Interviewer: The target is a transcriptional repressor from Ignavibacteriota, possibly just one domain of it, with this sequence: MQAICKKKNIYICYIMQKFLEILKEKGSKVTRPRKKVLSVLLNANYPFTLSEIYRNCTDIDFASVYRTVQLFISMKIVRQINMCDKKIRYELIIDKPHHHIQCNGCGKIEKLDICILDEVRKLTDYNITEHMMEFSGLCPDCKIK

The starting design is a 63-residue minibinder: GPEIERLKRQILDVYIQQLDVAANPEQPEQAFGSVLEMKKINSVSKLKRLLAEAIRTLEIMEQ

Structure prediction before any mutation:
Amino acid sequence: MQAICKKKNIYICYIMQKFLEILKEKGSKVTRPRKKVLSVLLNANYPFTLSEIYRNCTDIDFASVYRTVQLFISMKIVRQINMCDKKIRYELIIDKPHHHIQCNGCGKIEKLDICILDEVRKLTDYNITEHMMEFSGLCPDCKIK
Amino acid sequence: GPEIERLKRQILDVYIQQLDVAANPEQPEQAFGSVLEMKKINSVSKLKRLLAEAIRTLEIMEQ
Repeated sequence: MQAICKKKNIYICYIMQKFLEILKEKGSKVTRPRKKVLSVLLNANYPFTLSEIYRNCTDIDFASVYRTVQLFISMKIVRQINMCDKKIRYELIIDKPHHHIQCNGCGKIEKLDICILDEVRKLTDYNITEHMMEFSGLCPDCKIK
Repeated sequence: GPEIERLKRQILDVYIQQLDVAANPEQPEQAFGSVLEMKKINSVSKLKRLLAEAIRTLEIMEQ
């Protein structure tokens, strides 16, 4: 247990340092709101709404949280995701693209590790610059009733 | 007092939930202004009415 926790902390610390360096390289100061929003999103297990981000940002006013998220989108540190429940969510851009599925019954969100771009590239000569794909349905617990 | 501060926190939370809705036409600056005006209110009855109005607006947005 301790060795696993230490490995997670080392990876989280490494990823955090990478994002702080991106801020510095783009001319942005490393401020308390920016560090806190990064920490909240780094420890999130699913994409968060602005409400969820703000609830985890103690002692930071709403306007600062909002502006930080928008800055991170412009710097391509964070991506905005419009999910099937018609709510806007945000997550860190850490590794290769992935997708999500949300349960219509209980609302839980799970990550889908699908390499959809490889299949789409077989069908077109376009240089693909962006794609958006999110799913919804009933999880095993909710489809049983 | 404590009830006023609790109501203000609830209203803020609902205002932010309105910004979570993808179809929301409101500009963020309007939400900032609404928060500032809400924080000036010191009447429990006014805050209760404002909270109810904010919840109704959110419900309409989510339809």

Where do they meet?

Designer: The target offers a helical surface that includes Leu50, Ser51, Tyr54, Phe62, Ala63, Tyr66 and Arg67, along with loop residue Thr49 and strand residues Lys86 to Ile88. The binder covers it mainly with its first two helices. Every structure and binding outcome here is a prediction, with no measurement behind it.

Interviewer: What happens with D20E, in the binder's first helix?

Designer: Predicted affinity decreases. Asp20 hydrogen-bonds to the target's Ser51 side chain and the backbone of Leu50 and Ser51, while its own backbone bonds to that of Ile88. Glutamate, one carbon longer, gains a bond to Thr49 but gives up the one to Leu50. Binder Gln17 also loses a hydrogen bond to Ser51, and binder Glu62 its salt bridge to Lys87. Some packing appears elsewhere, but apparently does not compensate.

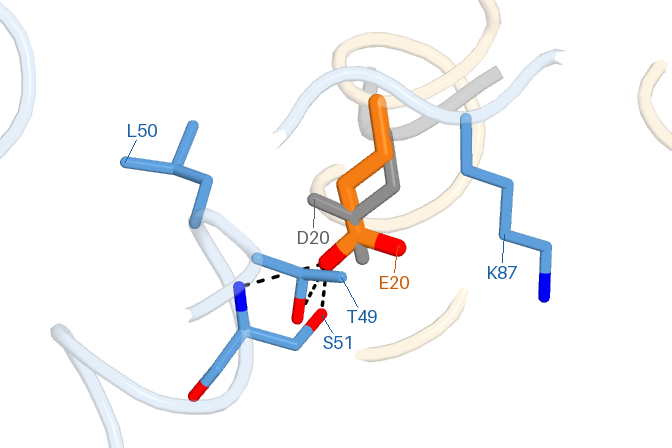
D20E, with the old side chain in gray, the new in orange, and target Thr49, Leu50, Ser51 and Lys87 in blue. Each close-up shows one of several predicted models, with close polar atoms joined by dashes; some don't hold up in repeat predictions, and the text doesn't count them.

Interviewer: And F32W, in the second helix?

Designer: Computed binding goes down. Phe32 rests against the target's Phe62, Ala63 and Tyr66, whereas tryptophan keeps only the first two. The larger ring system probably fits this patch less well.

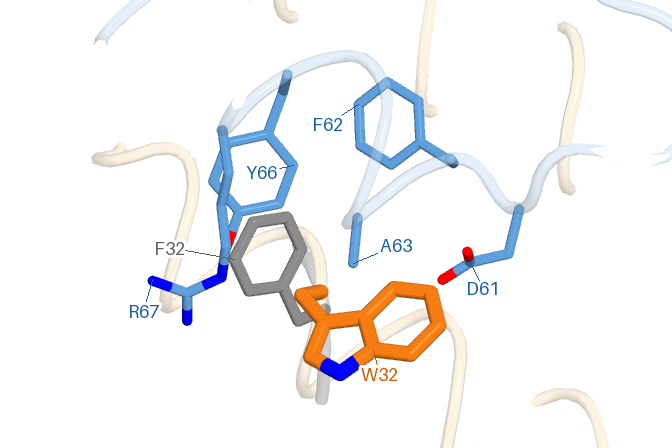
F32W beside target Phe62, Ala63, Tyr66 and Arg67.

Interviewer: What about I11A, in the first helix?

Designer: The modelled interface improves, making this the best design so far. Neither residue touches the target consistently, so the effect looks indirect. Binder Leu12 gains contact with target Phe62, Leu19 with Tyr66, and Phe32 with Arg67. Meanwhile, binder Asp13 loses its salt bridge to Arg55, Ile16 its contact with Leu50, and Gln17 its bond to Ser51. The smaller side chain may let the helices settle differently.

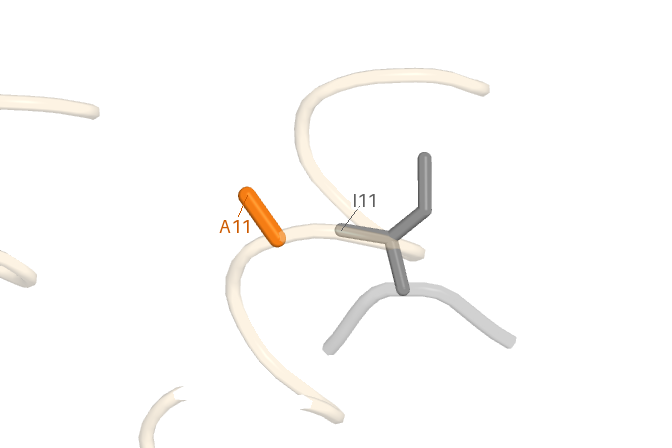
I11A, with no target residue near enough to draw.

Interviewer: With Ala11 carried forward, what does L19V do in the same helix?

Designer: Predicted affinity decreases sharply. Valine still meets the target's Leu50, Phe62 and Tyr66, but binder Ala22 loses its hold on Lys86 and Ile88, while Pro28 gains contact with Tyr66. Valine is shorter and less suited to helices, so it may fill this hydrophobic site poorly despite having the same neighbours.

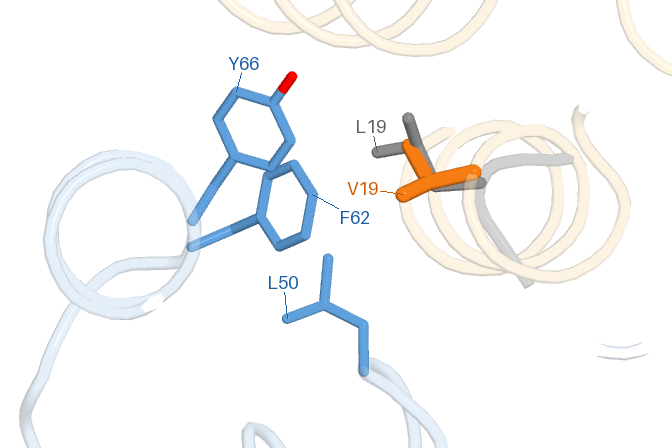
L19V among target Leu50, Phe62 and Tyr66.

Interviewer: How does D20P fare?

Designer: The modelled interface deteriorates severely, and no reliable binding arrangement emerges. Proline has neither aspartate's hydrogen-bonding carboxylate nor a backbone NH, and it tends to distort helices. Any of these could undo the bonds to the target's Leu50, Ser51 and Ile88.

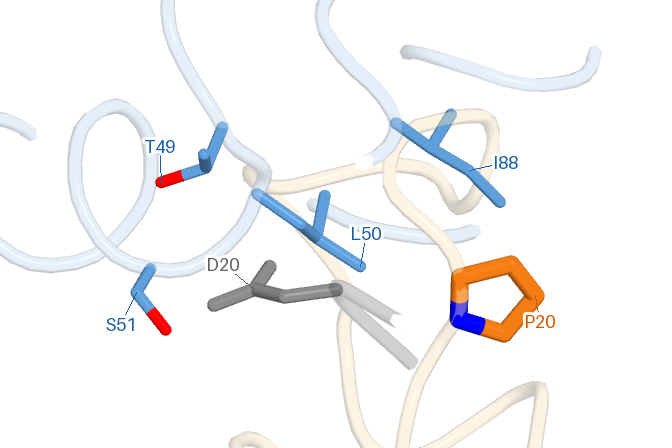
D20P overlaid on the earlier pose, near target Thr49, Leu50, Ser51 and Ile88.

Interviewer: And Q17N, also in the first helix?

Designer: Computed binding goes down steeply, leaving the binder's placement uncertain. Gln17 only grazes the target's Ser51 at this stage, and asparagine merely shortens it by a carbon. The contacts do not explain so large an effect.

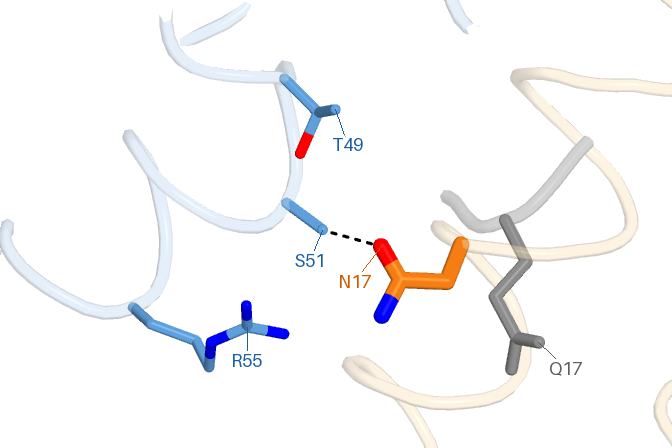
Q17N near target Thr49, Ser51 and Arg55.

Interviewer: What comes of D20S?

Designer: It is predicted to bind much more weakly, with no dependable pose. Serine can form hydrogen bonds, but its single, uncharged hydroxyl probably cannot replace a carboxylate that engages the target's Leu50 and Ser51 together.

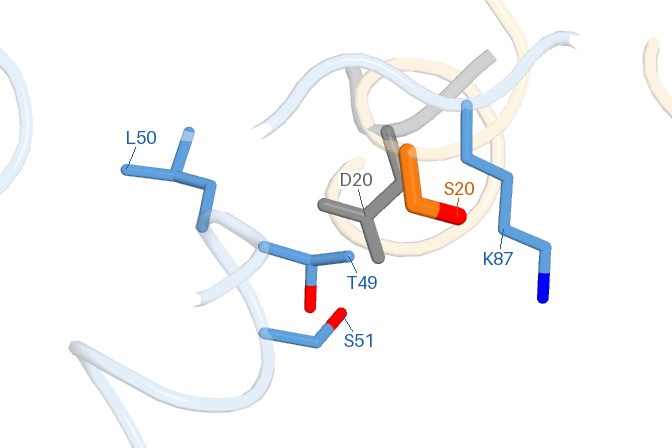
D20S overlaid on the earlier pose, near target Thr49, Leu50, Ser51 and Lys87.

Interviewer: What about A22R, in the loop after the first helix?

Designer: Predicted affinity is about the same, so alanine stays. Arginine trades packing against the target's Lys86 for Asn82, while keeping the Ile88 contact and the backbone bond to Lys86. A bond between backbones needs no particular side chain, which may explain the tolerance.

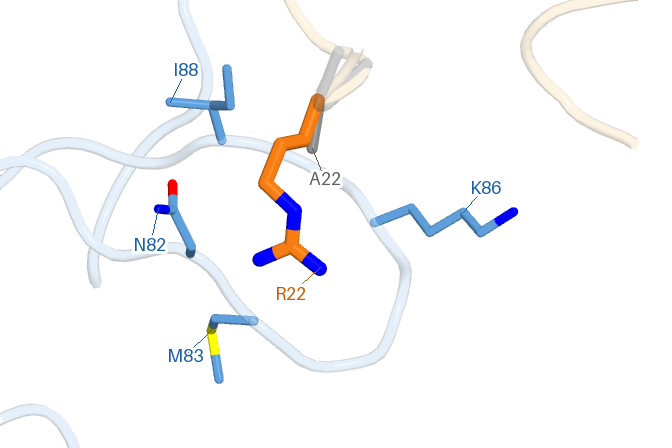
A22R beside target Asn82, Met83, Lys86 and Ile88.

Interviewer: And F32Q?

Designer: The modelled interface deteriorates greatly, and the pose becomes unreliable. In the best design so far, Phe32 lies against the target's Ala63, Tyr66 and Arg67. A flexible, polar amide is likely a poor replacement for that flat hydrophobic surface.

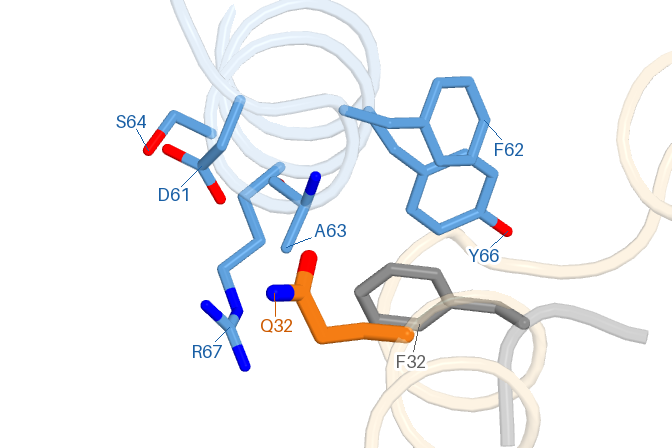
F32Q overlaid on the earlier pose, near target Phe62, Ala63, Tyr66 and Arg67.

Interviewer: What does Q17L give?

Designer: A large decrease in predicted affinity, with no trustworthy placement on the target. Leucine suits helices and asparagine keeps an amide, yet neither stands in for glutamine. Its length and polar tip may both matter, though its faint contact with target Ser51 does not show why.

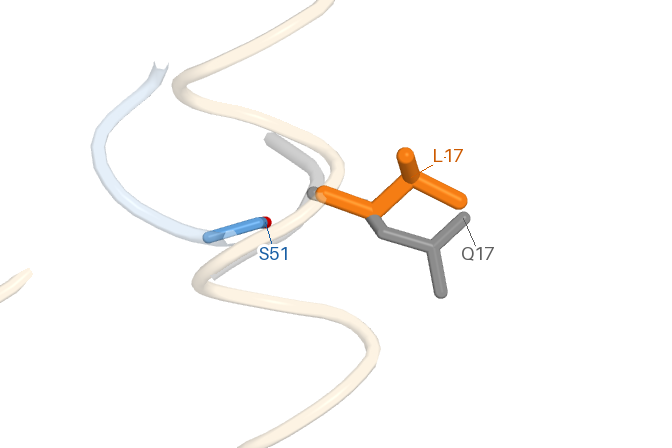
Q17L overlaid on the earlier pose, near target Ser51.

Interviewer: How about F32M?

Designer: This variant is predicted to bind more weakly. Methionine keeps the target's Ala63 and Tyr66 and exchanges Arg67 for Phe62, while binder Ile16 regains Leu50. It costs less than glutamine, which suggests that hydrophobicity helps. Together with the tryptophan result, it also suggests that phenylalanine's shape counts.

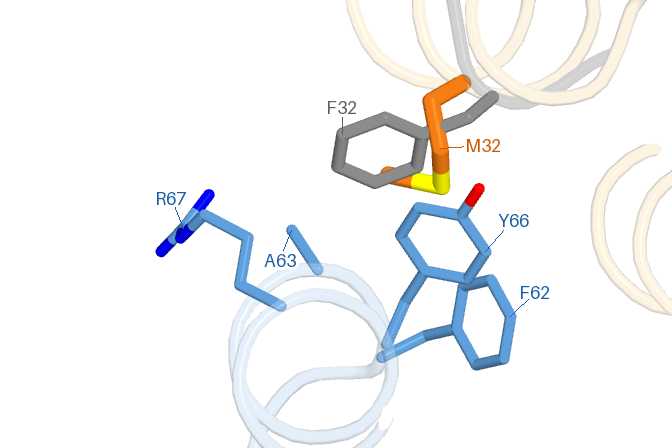
F32M beside target Phe62, Ala63, Tyr66 and Arg67.

Interviewer: What does D20E do with Ala11 present?

Designer: Computed binding is essentially unchanged, and aspartate stays. Glutamate again swaps the bond to target Leu50 for one to Thr49, keeping Ser51 and Ile88, and binder Ile16 regains Leu50. The same substitution carried a cost in the starting design, so its effect seems to depend on the surrounding sequence.

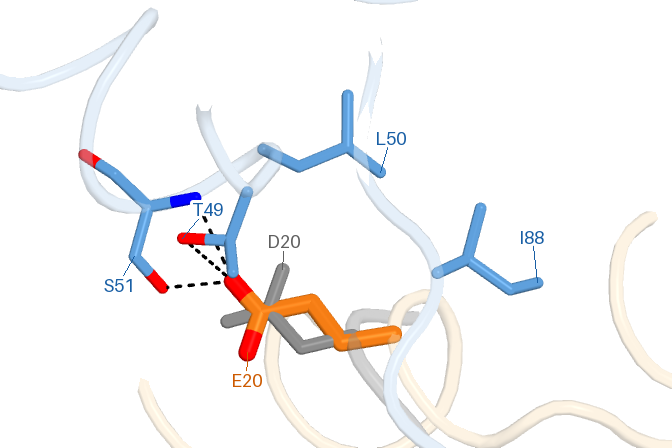
D20E beside target Thr49, Leu50, Ser51 and Ile88.

Interviewer: And L36Y, in the second helix?

Designer: Computed binding goes down markedly. Leu36 brushes the target's Ala63 and Arg67, while tyrosine makes no lasting contact. The contacts gained with I11A disappear and those it displaced return, so the bulky ring may push the binder back toward its earlier seating.

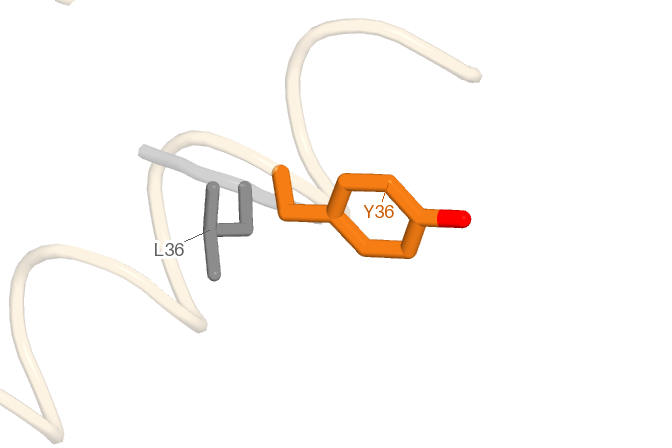
L36Y with the old binder overlaid on the new pose, and no target residue near enough to draw.

Interviewer: What about P28M, early in that helix?

Designer: Predicted affinity increases, and this becomes the best design so far. Pro28 hardly reaches the target's Tyr66, whereas methionine packs against it. A long, flexible hydrophobic chain suits an aromatic face, which plausibly outweighs binder Ala22 losing its contacts with Lys86 and Ile88.

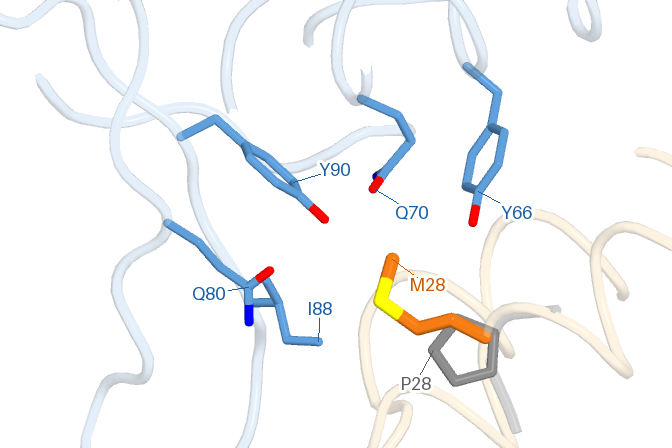
P28M near target Tyr66, Gln70, Gln80, Ile88 and Tyr90.

Interviewer: With Met28 kept, what does E62Q do in the third helix?

Designer: Predicted affinity holds about level, and glutamate stays. Binder Glu62 no longer has its starting salt bridge to target Lys87, and glutamine finds no steady partner either, so removing the charge seems to matter little.

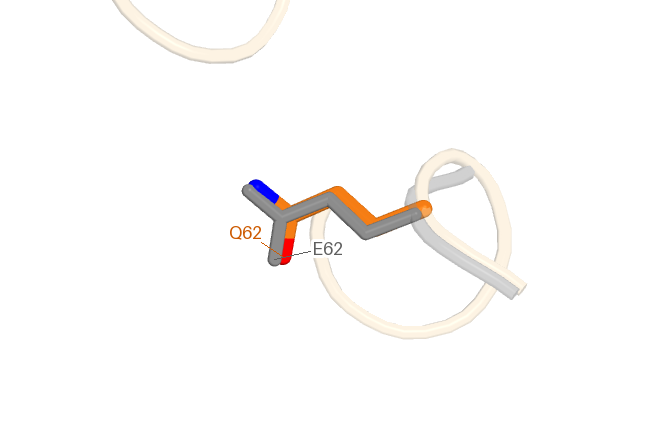
E62Q, with no target residue near enough to draw.

Interviewer: And E29D, in the second helix?

Designer: The modelled interface is neither better nor worse, so Glu29 remains. It only skims the target's Tyr66, and the shorter aspartate loses that touch, which apparently contributes little.

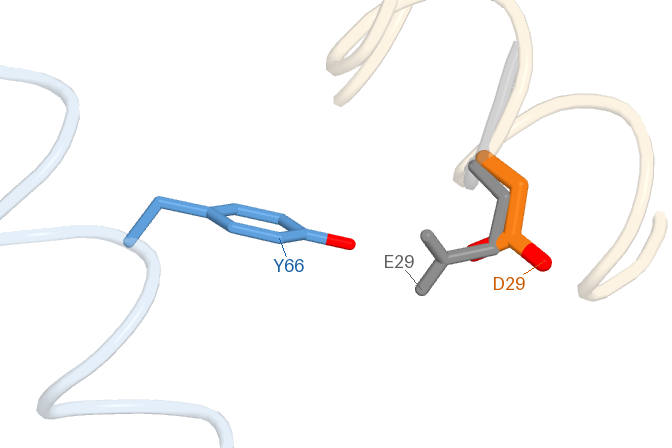
E29D near target Tyr66.

Interviewer: Which design comes out best overall?

Designer: The one carrying I11A and P28M. It has a confident modelled interface and is predicted to bind far more tightly than the start: GPEIERLKRQALDVYIQQLDVAANPEQMEQAFGSVLEMKKINSVSKLKRLLAEAIRTLEIMEQ

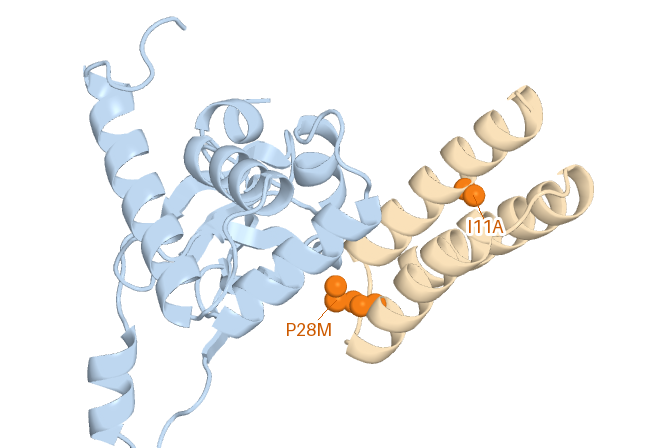
The final complex, with the target in pale blue, the binder in pale orange, and the side chains changed from the start as orange spheres.

Interviewer: What does this target want from a binder?

Designer: The predictions favor hydrophobic cover around a polar anchor. Binder Leu12, Ile16 and Leu19 together cover the target's Leu50, Tyr54, Phe62 and Tyr66. Met28 adds packing on Tyr66, and Phe32 spans Ala63, Tyr66 and Arg67. The anchor is a carboxylate at binder position 20, preferably aspartate, bonded to target Leu50 and Ser51. Binder Lys39 also forms a salt bridge with target Asp61, though no step probes it.

Within the binder, the predictions favor a small alanine at 11 and keeping glutamine at 17, while 22, 29 and 62 tolerate the substitutions tried. They argue against valine at 19, proline or serine at 20, tyrosine at 36, and replacing Phe32, especially with polar glutamine.